# Design review: a nanobody against Pseudomonas HigA

The starting design was a 125-residue nanobody modelled against a HigA-family addiction module antidote protein from Pseudomonas.

Target sequence: MKTNGMRPVHPGEVLHEEFLLELGITPTTLARALKVSVPTVNDIIRERRDVSADMAIRLARYFGTSADFWMNLQSACALATAYAANGEQIVHEVEPLAGRG

Starting design: EVQLVESGGGVVQPGGSLRLSCAASGFEVQHHAMYWYRQAAGIERELIAYIDQKGNTNYVDSVKGRFTISRDNSENTMYLQMNSLRAEDTGLYYCARLRIGYRETETDPDAMSHWGQGTLVTVSS

Structure prediction before any mutation:
């Protein structure tokens, strides 16, 4: 799915849509190649599990990306999700140390 | 279907500038290493510049300081800004995307999975 600039892209969406589908690789095949459980891969693809640093290294080794590529996608997604869920409350509750916003 | 379409080529005088575009479809440009190559008549395609998935840019020495590669993720487009053009910059300019599984620093044209059709740049007085 092509995302607009307002919705964060989960690394699982990128993994599935731009890597696995193009290569014709199933989640089961990927899990075996990465030496992780199938549920781990499925939960990432379904956007129910974050990409860990360990997983980012495995994906990078397998697909020829940098590990930072996957970690940056995860970090951006996590921040966007947290801002949407809690951002107004956090800004209300937490005062800047120096008073600078 | 993955497609790449170049545009922006034309005829320009030495010292002039051009901006090339590579519009992508079927994938997001920021998720893959993207490349510019050029081909002068009778010569193999040569690397010009590339931008990796992290946004790091690399240039061959002959264009360093004159050309700038960039991307606009909202337009799903990669650009090549070419300044201080010289006669030896004349050629057909191609954009390309790295094949999945290859290292993002790979520069061999055979490692590219998809190519555009090319856009012609002619530098002449």
């Amino acid at each position: 799915m092509k995302t607009n600039g307002m919705r964060p892209v989960h690394p699982g969406e990128v993994l599935h849509e731009e890597f696995l589908l193009e290569l014709g690789i199933t989640p089961t095949t990927l899990a075996r190649a990465l030496k992780v459980s199938v549920p781990t891969v499925n939960d990432i693809i379904r956007e129910r599990r974050d990409v860990s640093a360990d997983m980012a290294i495995r994906l990078a080794r397998y697909f020829g990306t940098s590990a930072d590529f996957w970690m940056n996608l995860q970090s951006a997604c996590a921040l966007a999700t947290a801002y949407a869920a809690n951002g107004e409350q956090i800004v209300h509750e937490v005062e800047p140390l120096a008073g600078r916003g | 279907e993955v497609q790449l379409v170049e545009s922006g080529g034309g005829v320009v005088q030495p010292g002039g500038s051009l901006r090339l575009s590579c519009a992508a479809s079927g994938f997001e440009v920021q998720h893959h290493a993207m490349y510019w190559y050029r081909q002068a008549a009778g010569i193999e395609r040569e690397l010009i510049a590339y931008i990796d998935q992290k946004g790091n840019t690399n240039y061959v020495d002959s264009v360093k300081g004159r050309f700038t590669i960039s991307r606009d993720n909202s337009e799903n487009t990669m650009y090549l800004q070419m300044n201080s053009l010289r006669a030896e910059d004349t050629g057909l300019y191609y954009c390309a995307r790295l094949r999945i599984g290859y290292r993002e620093t790979e520069t061999d044209p055979d490692a590219m999975s998809h190519w555009g059709q090319g856009t012609l740049v002619t530098v002449s007085s």

All structures and outcomes here were predicted computationally, and none was tested by experiment. Residues are numbered sequentially along each chain, not by an antibody scheme.

The nanobody sat with all three CDR loops against a mostly helical surface. In CDR1, Glu28, His31 and His32 hydrogen bonded to target Glu18, with Glu28 using its backbone. In CDR2, Gln53 and Lys54 met the target stretch from Thr65 to Phe69. In CDR3, Arg97 paired with target Glu22, Ile100 lay on a largely hydrophobic patch, and Gly101 bonded to the target backbone.

Each round changed the baseline, meaning the best design up to that point.

## 1. Q53G

Binder Gln53, in CDR2, rested against target Thr65 and Phe69. Replacing it with glycine was predicted to weaken binding, and the starting design remained the baseline. The variant could not be placed reliably on the target. Removing the side chain probably cost packing and may have loosened the loop.

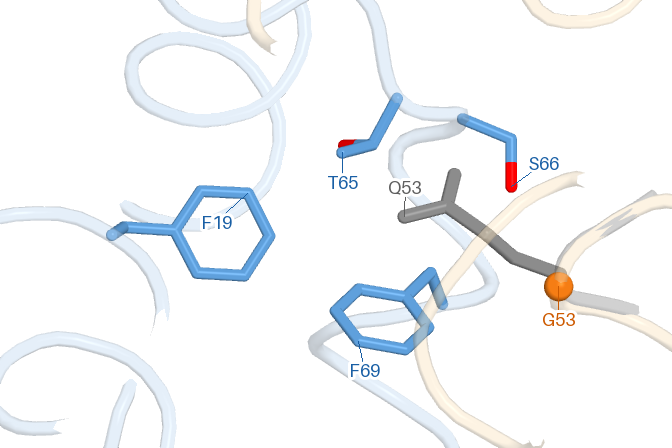
Q53G laid onto the baseline pose near target Thr65 and Phe69, with the old residue gray, the new one orange and target residues blue. Each close-up shows one of several predicted models, with close polar atoms joined by dashes; the text goes by what most predictions agree on, which may be fewer bonds.

## 2. H31F

In CDR1, binder His31 touched target Val14, Glu18 and Phe69 and hydrogen bonded to that glutamate. Predicted binding was stronger with phenylalanine, and this variant became the baseline.

Phe31 lost the hydrogen bond but kept those neighbours and also reached target Leu73, while binder His32 lost its contact with target Phe19. A larger, nonpolar ring likely suited this mostly hydrophobic patch well enough to outweigh both losses.

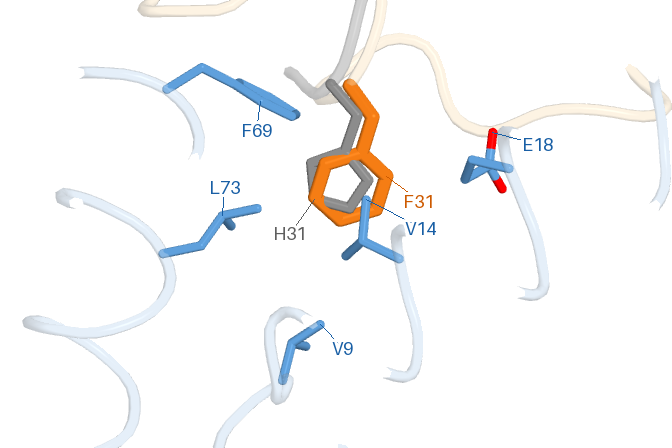
H31F among target Val14, Glu18, Phe69 and Leu73.

## 3. R97K

Binder Arg97, in CDR3, formed a salt bridge with target Glu22. The mutation to lysine was predicted to be damaging and was not kept. Lys97 still made the bridge, so charge alone did not explain the difference. Arginine's longer reach and flat guanidinium group may have offered better hydrogen-bonding geometry.

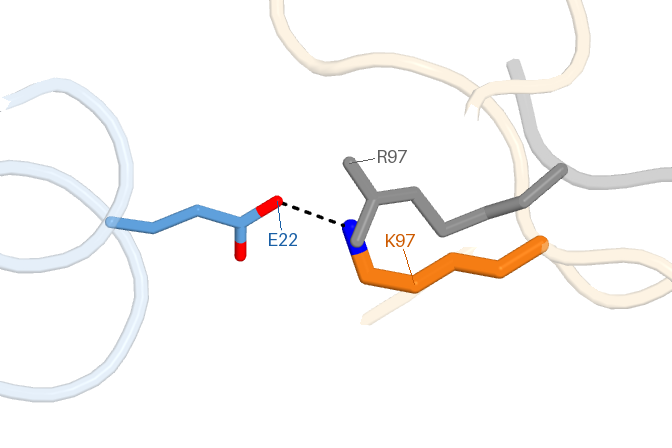
R97K beside target Glu22.

## 4. I100V

In the baseline, Ile100 of CDR3 lay against target Phe19, Glu22 and Leu23. With valine, predicted binding was much weaker, so isoleucine stayed. No dependable binding arrangement emerged. Valine is only one carbon smaller, which suggested that this patch needed to be filled closely.

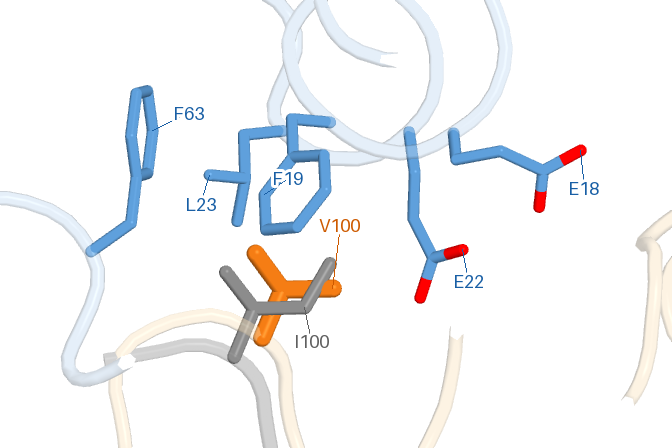
I100V with target Phe19, Glu22, Leu23 and Phe63.

## 5. K54D

Binder Lys54, in CDR2, leaned on target Asp68 and formed a salt bridge with it. Reversing the charge with aspartate was predicted to be highly advantageous, and the baseline now carried H31F+K54D.

Asp54 gave up the bridge and hydrogen bonded to target Ser66 instead. A short side chain accepting a bond from the serine hydroxyl may have fitted better than a long, flexible lysine. Charge pairing alone would have suggested the opposite, and the contacts did not fully explain the size of the gain.

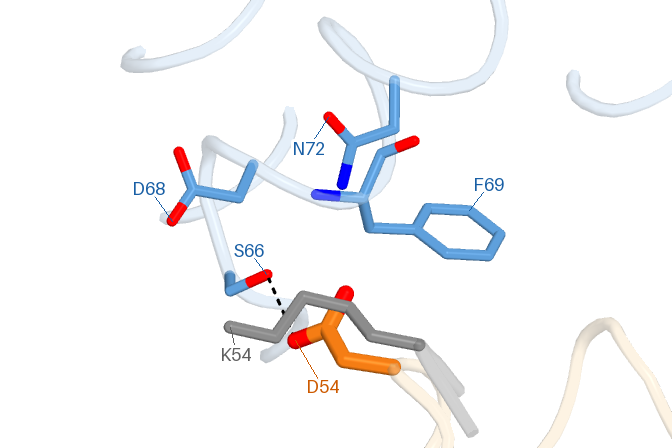
K54D near target Ser66 and Asp68.

## 6. I100R

Arginine replaced binder Ile100, which contacted target Phe19, Glu22 and Leu23. This was predicted to weaken binding greatly, and the baseline stood. The variant had no reliable position on the target. Although target Glu22 offered a possible charge partner, a long, charged side chain probably sat poorly against the neighbouring hydrophobic residues.

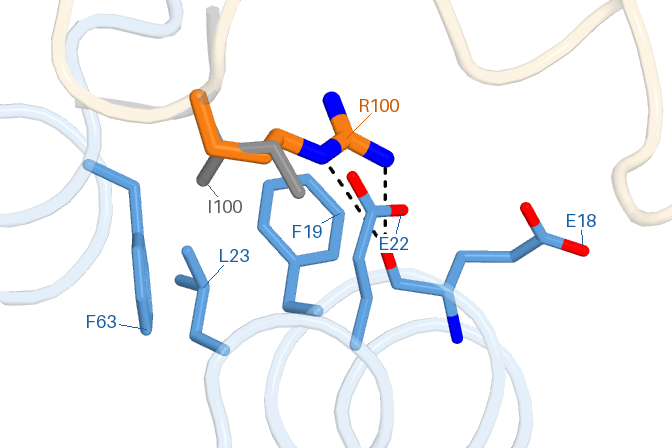
I100R with target Phe19, Glu22 and Leu23.

## 7. H32Y

Binder His32, in CDR1, hydrogen bonded to target Glu18. Tyrosine in its place was predicted to be severely damaging and was dropped. How the variant would sit was uncertain. Tyrosine can also donate a hydrogen bond, but its hydroxyl lies farther from the backbone, and the larger side chain may not have fitted.

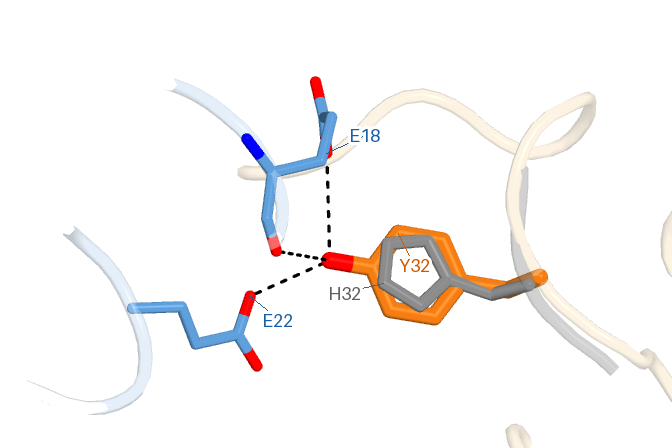
H32Y near target Glu18 and Glu22.

## 8. R103H

Binder Arg103, in CDR3, only grazed target Gly64. Histidine was predicted to be tolerated, with no clear gain, so the baseline kept arginine. His103 made the same glancing contact, suggesting that neither side chain contributed much to the interface.

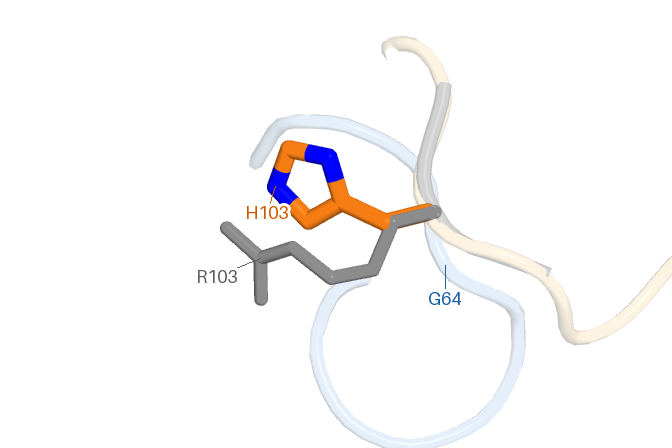
R103H beside target Gly64.

## 9. Y102P

Binder Tyr102, also in CDR3, made light contact with target Phe63 and Gly64. Predicted binding was far weaker with proline, and the mutation was set aside. The complex could not be modelled with confidence.

Such slight contacts hardly accounted for the loss. Proline restricts the backbone and lacks an amide hydrogen, so it may have distorted the loop next to binder Gly101 and its bond to the target.

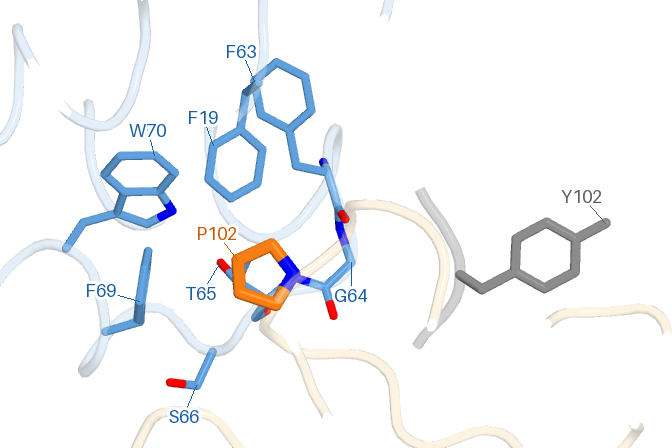
Y102P laid onto the baseline pose near target Phe63, Gly64 and Thr65.

## 10. D54W

The baseline's Asp54 hydrogen bonded to target Ser66. Exchanging it for tryptophan was predicted to weaken binding sharply, and aspartate was retained. The variant found no convincing placement. The bulky indole probably lost the bond to the serine and may have crowded this polar part of the target.

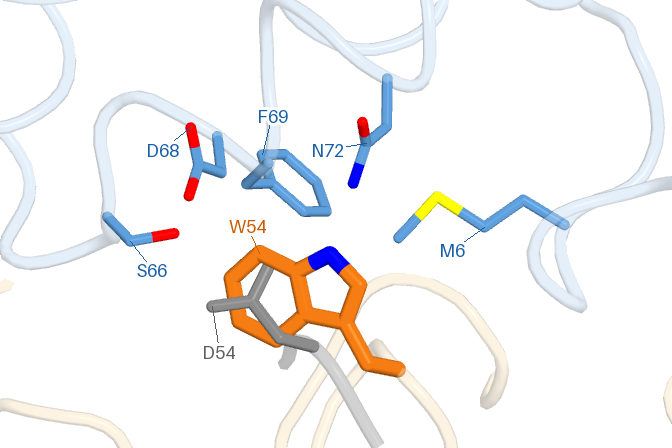
D54W among target Ser66, Asp68, Phe69 and Asn72.

## 11. Q53H

Histidine replaced binder Gln53, which sat against target Thr65 and Phe69. Predicted binding was essentially unchanged, and glutamine stayed in the baseline. His53 touched the same target residues. Taken with the glycine variant, this suggested that the position needed some side-chain bulk more than it needed glutamine's amide.

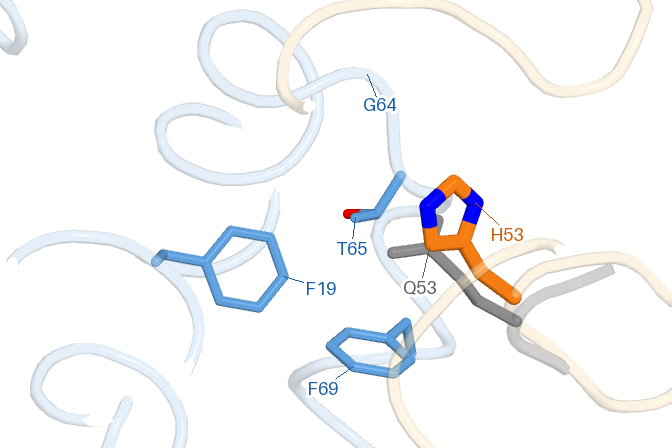
Q53H beside target Thr65 and Phe69.

## 12. R97H

Binder Arg97, the salt-bridge partner of target Glu22, was changed to histidine. The mutation was predicted to be very damaging and was not carried forward. His97 held no consistent contact with the target. Being shorter and mostly uncharged at neutral pH, it likely could not sustain the bridge.

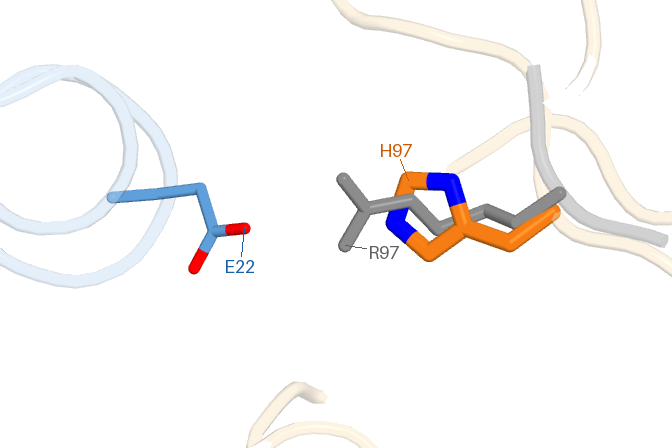
R97H with target Glu22.

## 13. G101M

The backbone of binder Gly101, in CDR3, hydrogen bonded to the backbone of target Phe63. Methionine made predicted binding much weaker, leaving the baseline as it was. No trustworthy complex resulted. Glycine may have allowed a close approach or a loop shape that a residue with a side chain could not.

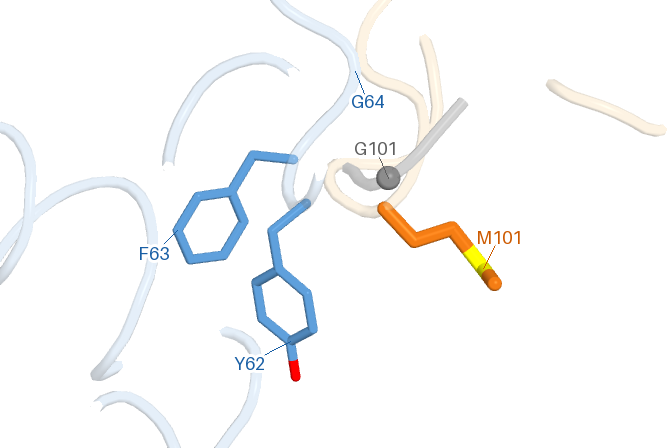
G101M laid onto the baseline pose near target Tyr62, Phe63 and Gly64.

## 14. R97T

Threonine took the place of binder Arg97, which paired with target Glu22. A large loss of binding strength was predicted, and arginine was kept. The variant's position on the target was unresolved. Threonine is short and neutral, so the outcome fitted a need for both reach and positive charge.

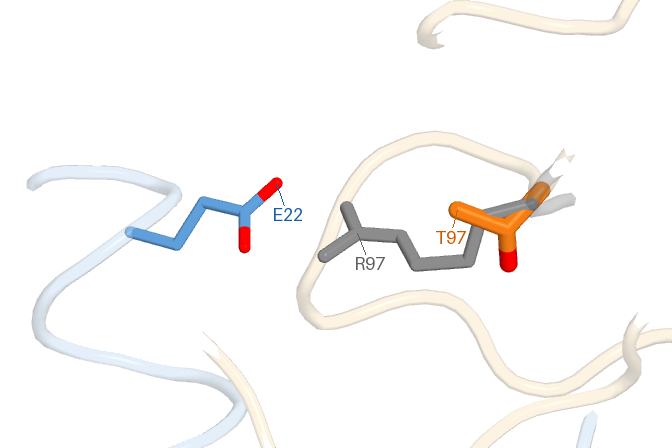
R97T laid onto the baseline pose beside target Glu22.

## 15. Y102T

Binder Tyr102, which brushed target Phe63 and Gly64, was changed to threonine. The mutation was predicted to be tolerated but did not displace the baseline. Thr102 touched the same residues just as lightly. The aromatic ring thus appeared dispensable, supporting a backbone explanation for the proline result.

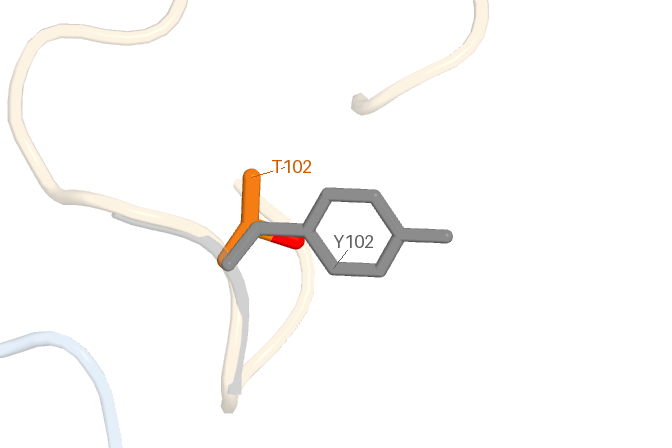
Y102T, with no target residue close enough to be drawn.

## 16. Y102M

Methionine replaced binder Tyr102 at its marginal contact with target Phe63 and Gly64. Predicted binding stayed about level, and the baseline kept tyrosine. Met102 skimmed the same residues, while binder Glu104 gained a hydrogen bond to the backbone of target Ser66. That bond brought no evident benefit, for reasons the contacts did not reveal.

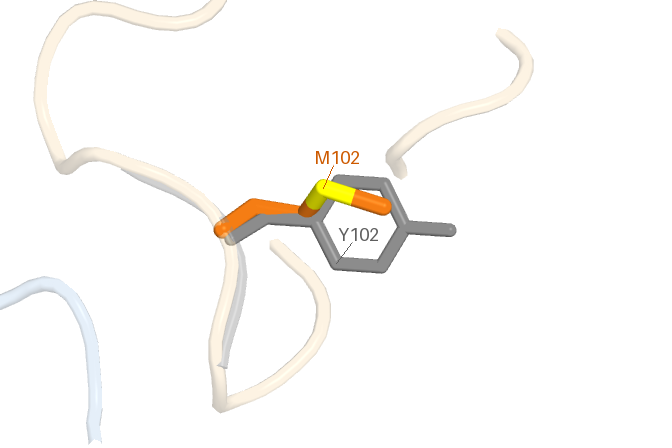
Y102M, shown without target residues because none lay close enough.

## The final design and what the target wants

The best design in the series was H31F+K54D. Its predicted binding was far stronger than that of the start, although its interface was modelled with only moderate confidence.

Final design: EVQLVESGGGVVQPGGSLRLSCAASGFEVQFHAMYWYRQAAGIERELIAYIDQDGNTNYVDSVKGRFTISRDNSENTMYLQMNSLRAEDTGLYYCARLRIGYRETETDPDAMSHWGQGTLVTVSS

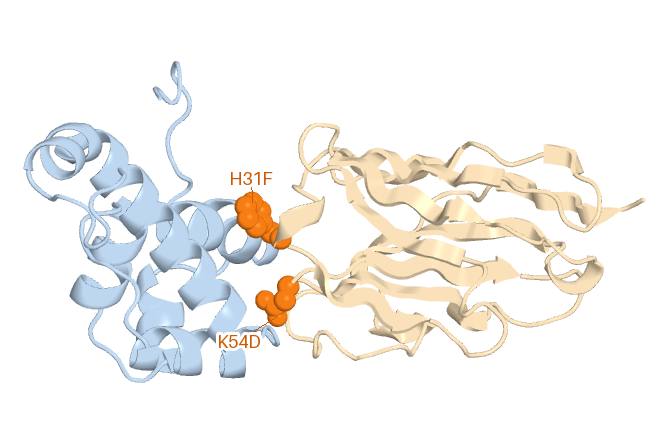
The final complex, with the target pale blue, the binder pale orange and the H31F+K54D side chains as orange spheres.

The predictions favor two well-fitted hydrophobic contacts: binder Phe31 against target Val14, Phe69 and Leu73, and binder Ile100 against target Phe19 and Leu23. Around these, they favor polar side chains of the appropriate length: binder His32 for target Glu18, the short binder Asp54 for target Ser66, and the long, positive binder Arg97 for target Glu22. Binder position 53 accepts glutamine or histidine, and Gly101 is best kept for its backbone bond to target Phe63. Binder Glu28 also contacted the target but was never varied.

Binder positions 102 and 103 appear more permissive, apart from proline at 102. The predictions also argue against glycine at binder position 53, large aromatics at 32 or 54, a shorter residue at 97, a smaller or charged one at 100, and added bulk at 101. Even conservative mutations deserve caution here, since both R97K and I100V were predicted to weaken binding.